The target is a PBS lyase HEAT domain protein repeat-containing protein from Thiothrix.

Target sequence: MTDNNWRTFPRWMLEEHETDIRFNAQLSTGRAAEVTERIQREPATMQVLLKLLGDPRTALSTRIGIGVVMEDLAGTALLRQQVPKLGKLAGHPDARIRADACHYLGLSADQSAIMFLQTCHETDEDSEVREVAGDALAHLTQAG

Starting binder sequence: STMERLRFAGAYFMLYLKRSLRWVDDLEEALEERMEIVDKLKPNFFEKFLEDNPGVDEEELRELFERIRERFFERLEEAVEKEKRRR

The two are predicted to dock like this:
Amino acid sequence: MTDNNWRTFPRWMLEEHETDIRFNAQLSTGRAAEVTERIQREPATMQVLLKLLGDPRTALSTRIGIGVVMEDLAGTALLRQQVPKLGKLAGHPDARIRADACHYLGLSADQSAIMFLQTCHETDEDSEVREVAGDALAHLTQAG
Amino acid sequence: STMERLRFAGAYFMLYLKRSLRWVDDLEEALEERMEIVDKLKPNFFEKFLEDNPGVDEEELRELFERIRERFFERLEEAVEKEKRRR
Repeated sequence: MTDNNWRTFPRWMLEEHETDIRFNAQLSTGRAAEVTERIQREPATMQVLLKLLGDPRTALSTRIGIGVVMEDLAGTALLRQQVPKLGKLAGHPDARIRADACHYLGLSADQSAIMFLQTCHETDEDSEVREVAGDALAHLTQAG
Repeated sequence: STMERLRFAGAYFMLYLKRSLRWVDDLEEALEERMEIVDKLKPNFFEKFLEDNPGVDEEELRELFERIRERFFERLEEAVEKEKRRR
């Protein structure tokens, strides 16, 4: 008997779902270095990391793992290429996600992140988001 | 240096755990959750450190990681108490 349920999903969607599950398991259990290596080998899988970051349901342990990956990638061209998407996340309805995005914008070492960070620092309703954005701005301008 | 990198990574991890307390309702549950996260993540950090630093005495490293764990828990408890006073 053939399984008809998976026949209605594009292959890329099934592969993304499988990667989502694997990244979540790796990130939440201290195996973030494996995720970094996968992203460096297959840069398109960075999209899965950003999807997890932008999902309010993502567990704290997974978010910590995301931070480890972002630290591993700090200042790289790969992370700089994500600045537009991180900037969009800096406007997310969930303050936790906005704060994380601001922090990662700072790690990017990309001057284009300054505009997003200035907006959050000056206008965000959440005081912690304003503080994180300010710290990220200081990091970007101090590093020159 | 390897020890400098370990200390730096640990400080960053602690900052993230403390910052997130801002957005939790139940600080005692949050403390328990964060302690469980530390214990869940520690074995893989330990194994990665051994891989990256051949020649390190494994038993001495285990003792170091236990002292680091104890300090993390003390600092998390302090952060929870600080957040209680802020509220």

The structures and binding effects described here are computed predictions, and experiments might show something different.

## Variant 1: Y12N and N44L

Y12N on the binder's helix 1, together with N44L on helix 2, was predicted to diminish binding greatly. In the starting design, which remained the baseline, Y12 lay against target E71, while N44 hydrogen-bonded to the backbone of target T29 and touched G30 and R31. Leucine's side chain cannot make that bond, but the variant could not be placed reliably on the target, and either edit may have been responsible.

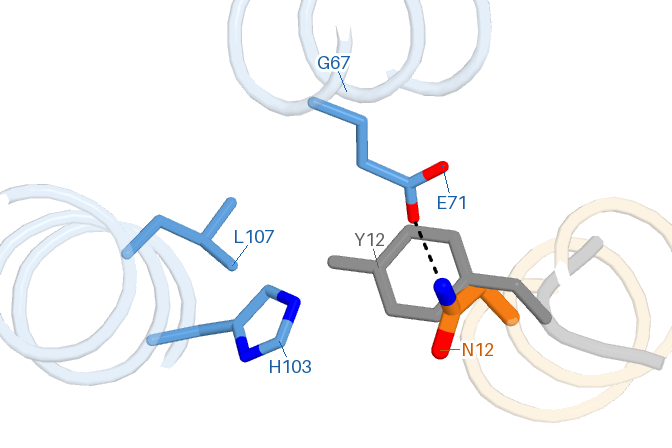
Y12N near target G67, E71 and H103, with the old side chain gray, the new one orange and target residues blue. In every panel, a dashed line is a polar contact in that particular model; the text goes by what most predictions agree on, which may be fewer bonds.

## Variant 2: Y12T and W23K

With Y12T and W23K, both on helix 1, predicted binding was much weaker, and neither edit was kept. Binder W23 had covered target A95, R96, A99 and E128 and hydrogen-bonded to D126. A flexible lysine seems a poor substitute for that broad ring, although no dependable complex emerged and its effect could not be separated from that of Y12T.

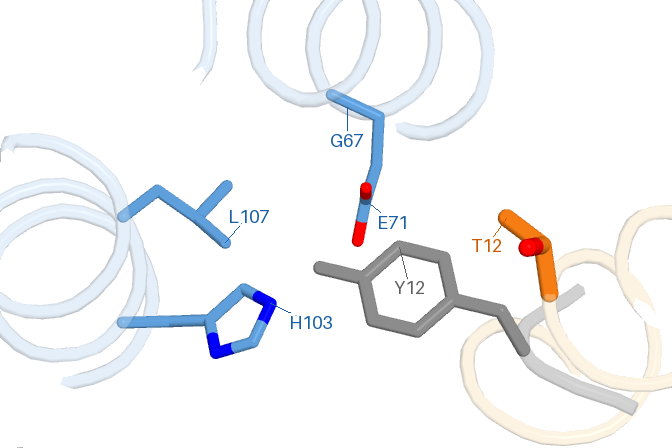
Y12T, overlaid on the baseline pose, near target G67, E71 and H103.

## Variant 3: I37H

The single edit I37H on helix 2 was computed to be strongly unfavorable and was dropped. The isoleucine had rested on target L60 and S61. The variant's placement was uncertain, but a polar imidazole probably fits poorly where a branched aliphatic side chain had met the target's leucine.

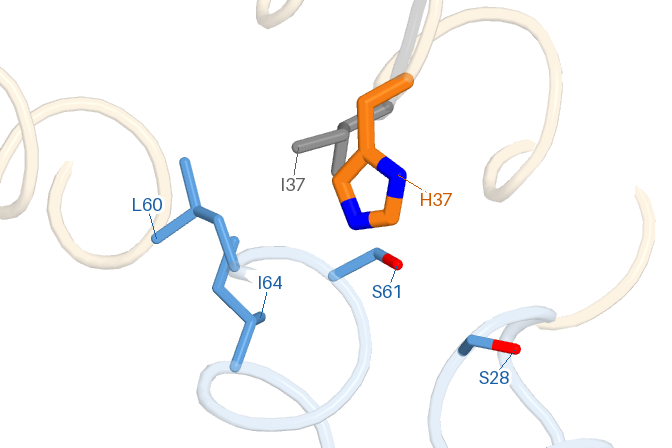
I37H, overlaid on the baseline pose, near target L60, S61 and I64.

## Variant 4: Y12Q and W23Q

Combining Y12Q with W23Q made predicted binding far weaker, so the baseline stood. The edits removed the rings that had met target E71 and the patch around target A95. Glutamine can hydrogen-bond but offers much less flat surface, a plausible cost that could not be checked without a trustworthy model of the complex.

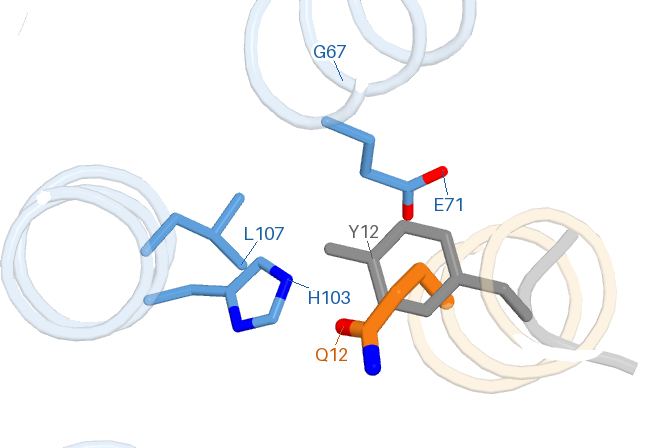
Y12Q with target G67, E71, H103 and L107.

## Variant 5: L17H and R22Y

The helix 1 edits L17H and R22Y were predicted to diminish binding sharply and were discarded. Binder L17 had touched target I64, and R22 had formed a salt bridge with target D126 and a hydrogen bond with S127. Added polarity at the first site or lost charge at the second could have mattered, but the binding geometry was too uncertain to tell.

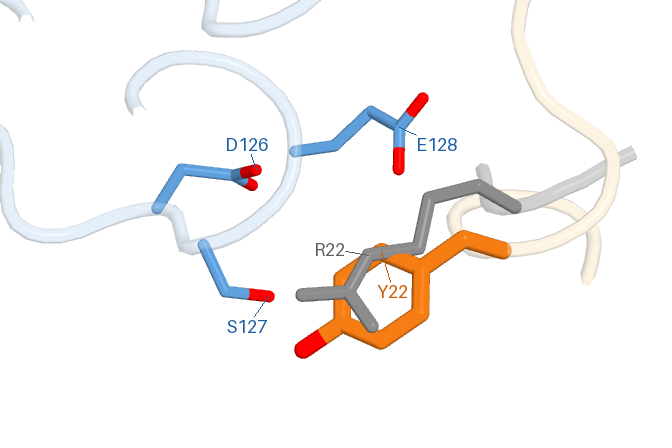
R22Y, superposed on the baseline pose, beside target D126, S127 and E128.

## Variant 6: W23R and R67E

W23R paired with R67E was computed to be highly unfavorable, leaving the baseline unchanged. Binder R67, on helix 3, had no lasting contact with the target, so suspicion fell on the loss of the well-packed W23. Still, the variant found no convincing pose, and the charge reversal could have acted indirectly.

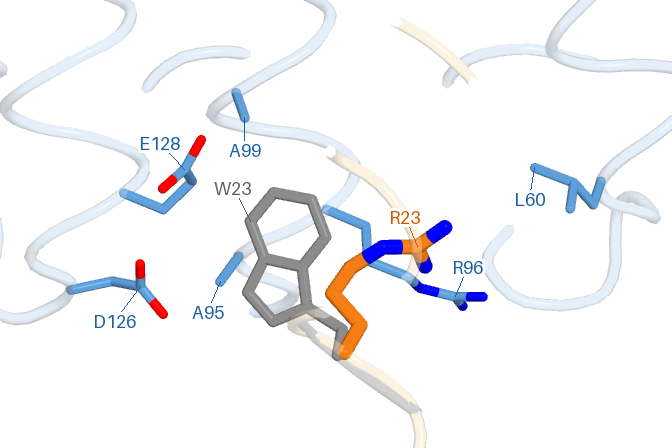
W23R, superposed on the baseline pose, among target A95, R96, D126 and E128.

## Variant 7: Y12F and F45Y

Y12F and F45Y were predicted to boost binding, and both entered the baseline. Without its hydroxyl, binder residue 12 lay against target G67 instead of E71. On helix 2, F45 had made no consistent contact, whereas Y45 reached target G30 and V68. Glycines leave backbone exposed for a ring to rest on, which may have helped at either site.

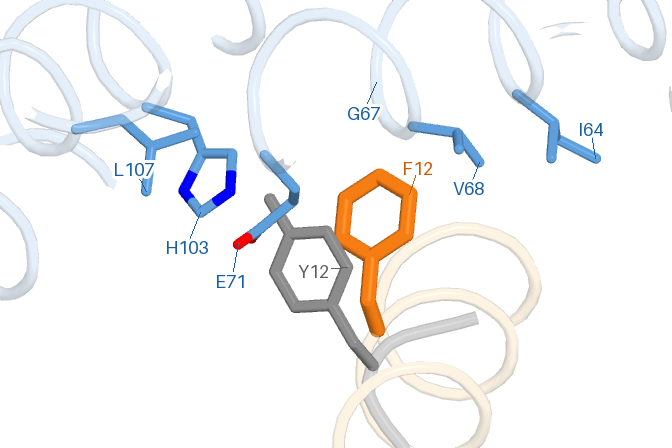
Y12F with target I64, G67, V68 and E71.

## Variant 8: Y16V and K48L

Predicted binding was much weaker with Y16V and K48L, and the pair was set aside. On helix 1, Y16 had spanned target L60, R63, I64 and D100, hydrogen-bonding to the last, while valine reached only I64. On helix 2, K48 had touched target A33 and formed a salt bridge with E37, and leucine did neither. Both edits thus gave up packing and a polar interaction, and both may have contributed.

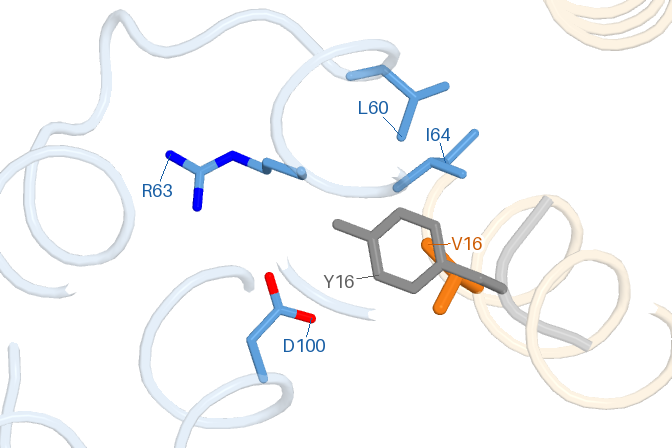
Y16V with target L60, R63, I64 and D100.

## Variant 9: R22D and R34N

R22D with R34N was computed to be very unfavorable and was not retained. In this baseline, R22 hydrogen-bonded to target S127 and leaned on E128, while R34 on helix 2 touched target L60. No reliable complex was obtained. Aspartate could be repelled by target D126 and E128, though shortening residue 34 may also have been costly.

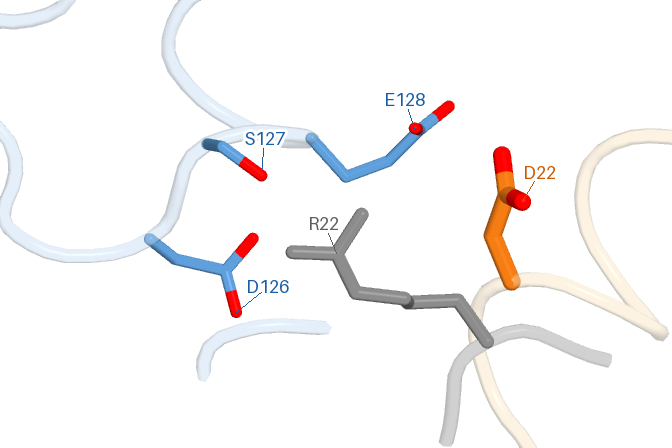
R22D, laid over the baseline pose, beside target D126, S127 and E128.

## Variant 10: L17Y and R22E

Together, L17Y and R22E were predicted to diminish binding severely, and the baseline held. Tyrosine may be too bulky for the leucine's place against target I64, and glutamate would bring another negative charge toward the acidic stretch around target S127. Both explanations are tentative, since the binder's position was poorly defined.

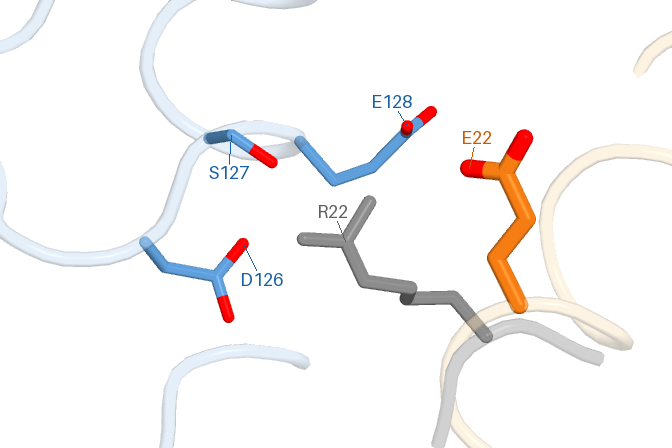
R22E, laid over the baseline pose, beside target D126, S127 and E128.

## Variant 11: Y16F and R22V

Y16F and R22V left predicted binding essentially unchanged and were not adopted. Binder F16 still met target I64 and D100, and V22 still touched target E128, but the hydrogen bonds to D100 and S127 were gone. Unless the edits offset each other, neither bond was essential, nor was a positive charge at 22. Comparison with Y16V suggests that the ring matters more than the hydroxyl at 16.

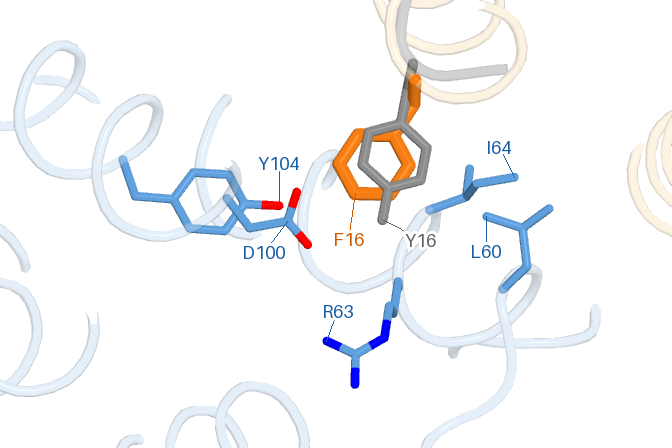
Y16F with target R63, I64, D100 and Y104.

## Variant 12: F13A

F13A on helix 1 made predicted binding much stronger, and this variant became the baseline. The phenylalanine had pressed against target I64 and V68, whereas alanine only grazed I64. Nearby, binder L17 gained a contact with target L60, and binder Y16 lost one with I64. These changes do not readily explain so large an effect. Perhaps the ring had crowded the target helix, and a small residue let the binder settle.

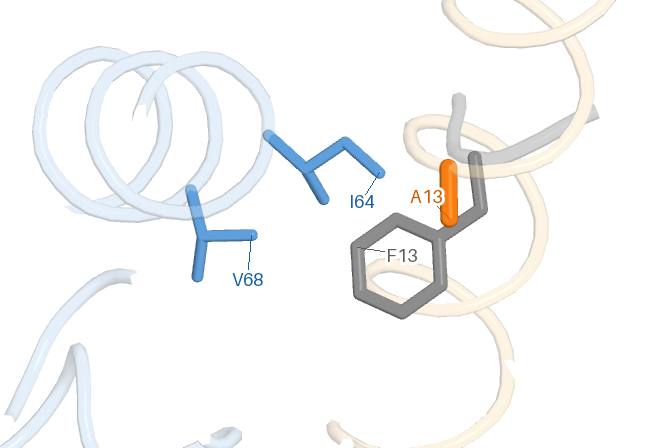
F13A opposite target I64 and V68.

## Variant 13: L17F and R34A

The combination of L17F and R34A was computed to be strongly unfavorable and was rejected. Binder L17 had contacted target L60 and I64, and R34 had also met L60, but neither replacement kept a stable contact. The binder also lost the R19 salt bridge to target D100, the R22 hydrogen bond to target S127 and the packing of L41 against target I64. Disturbing this hydrophobic patch apparently loosened the wider interface, though either edit could have caused it.

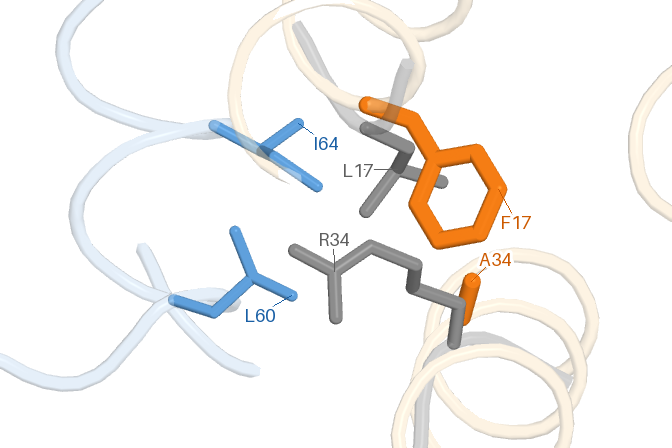
L17F and R34A with target L60 and I64.

## Variant 14: W23R

With W23R alone, predicted binding was far weaker, so tryptophan stayed. The arginine still touched target A95 and R96 and formed salt bridges with D126 and E128, but it no longer reached A99. Binder R22 also lost the salt bridge it made with target E128 in this baseline, possibly through competition. Complementary charge apparently could not replace the indole's packing, and this edit alone could account for the outcome of variant 6.

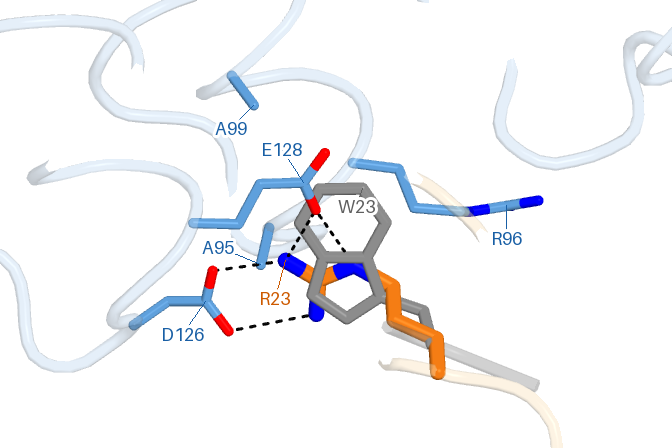
W23R among target A95, R96, A99, D126 and E128.

## Variant 15: F12T and N44G

F12T and N44G were computed to be favorable and were carried forward. Binder F12 had touched target I64, G67 and E71, whereas threonine sat against G67 and V68. G44 gave up the asparagine's contacts with target G30 and R31 but hydrogen-bonded to T29, backbone to backbone.

Binder Y16 regained target I64 and switched its hydrogen bond from D100 to Y104, while binder S20 replaced Y16 and L17 against target L60. Smaller side chains may have allowed a closer fit, though neither edit was tested alone. Threonine's acceptability here also points to W23K as the likelier problem in variant 2.

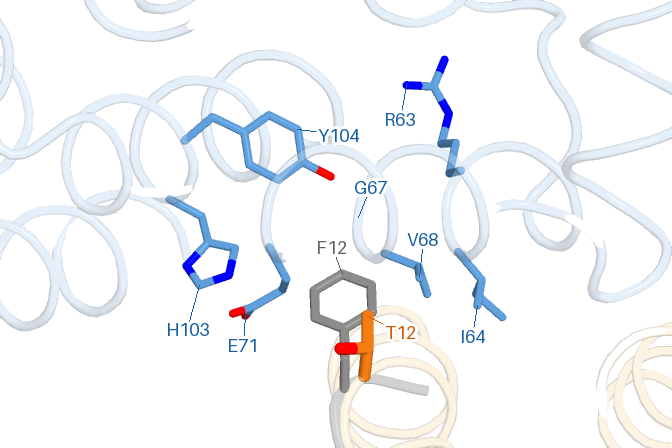
F12T with target I64, G67, V68 and E71.

## Variant 16: W23Y

W23Y was predicted to diminish binding and was not kept. Tyrosine preserved the contacts with target A95, R96, D126 and E128, including the hydrogen bond to D126, but missed A99. That partial mimicry may explain why the predicted penalty was milder than for arginine.

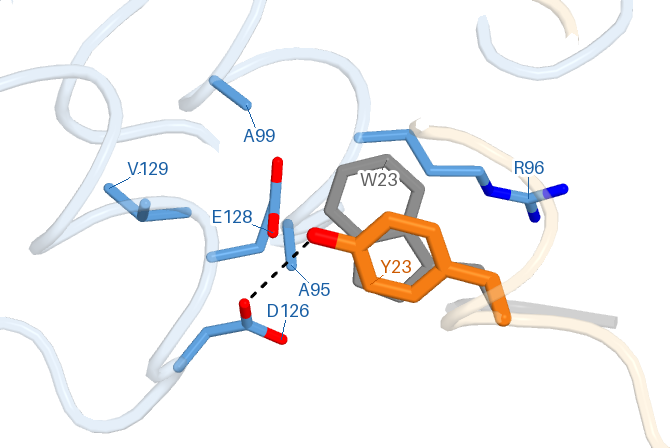
W23Y among target A95, R96, A99, D126 and E128.

## What the target wants

The best design overall was variant 15, with predicted binding far stronger than the start's and a confidently modelled interface. Its net edits were Y12T, F13A, N44G and F45Y.

Final binder sequence: STMERLRFAGATAMLYLKRSLRWVDDLEEALEERMEIVDKLKPGYFEKFLEDNPGVDEEELRELFERIRERFFERLEEAVEKEKRRR

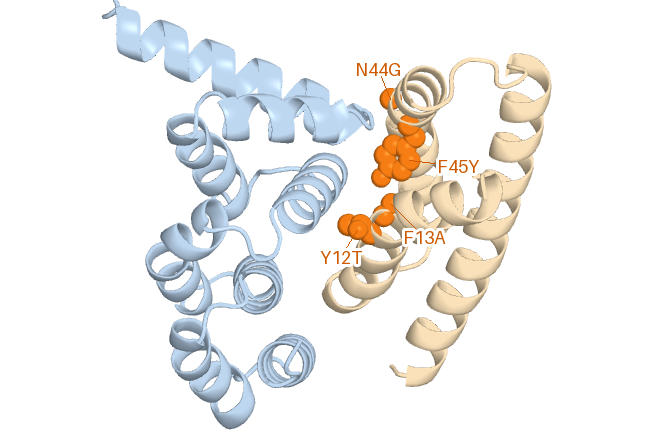
The final complex, with the target pale blue, the binder pale orange and side chains that differ from the start as orange spheres.

On binder helix 1, the predictions favor tryptophan at 23, reaching target A99 while hydrogen-bonding to D126, and an aromatic ring at 16 against target I64 and D100. Facing target I64, G67 and V68, they favor small residues: clearly alanine at 13, and threonine at 12 at least when paired with G44. Binder R19 and R22 complement target D100 and E128, although the charge at 22 appears dispensable.

Around target L60 and I64, the preferred designs kept aliphatic side chains at binder positions 17, 37 and 41. Further along helix 2, the G44 backbone, the Y45 ring and the E47 carboxylate met target T29, G30 and R31, respectively.

The clearest things to avoid are replacing W23, restoring the bulky ring at 13 and putting histidine at 37. Paired edits argue more tentatively against acids at 22, rings at 17, valine at 16 and shorter residues at 34.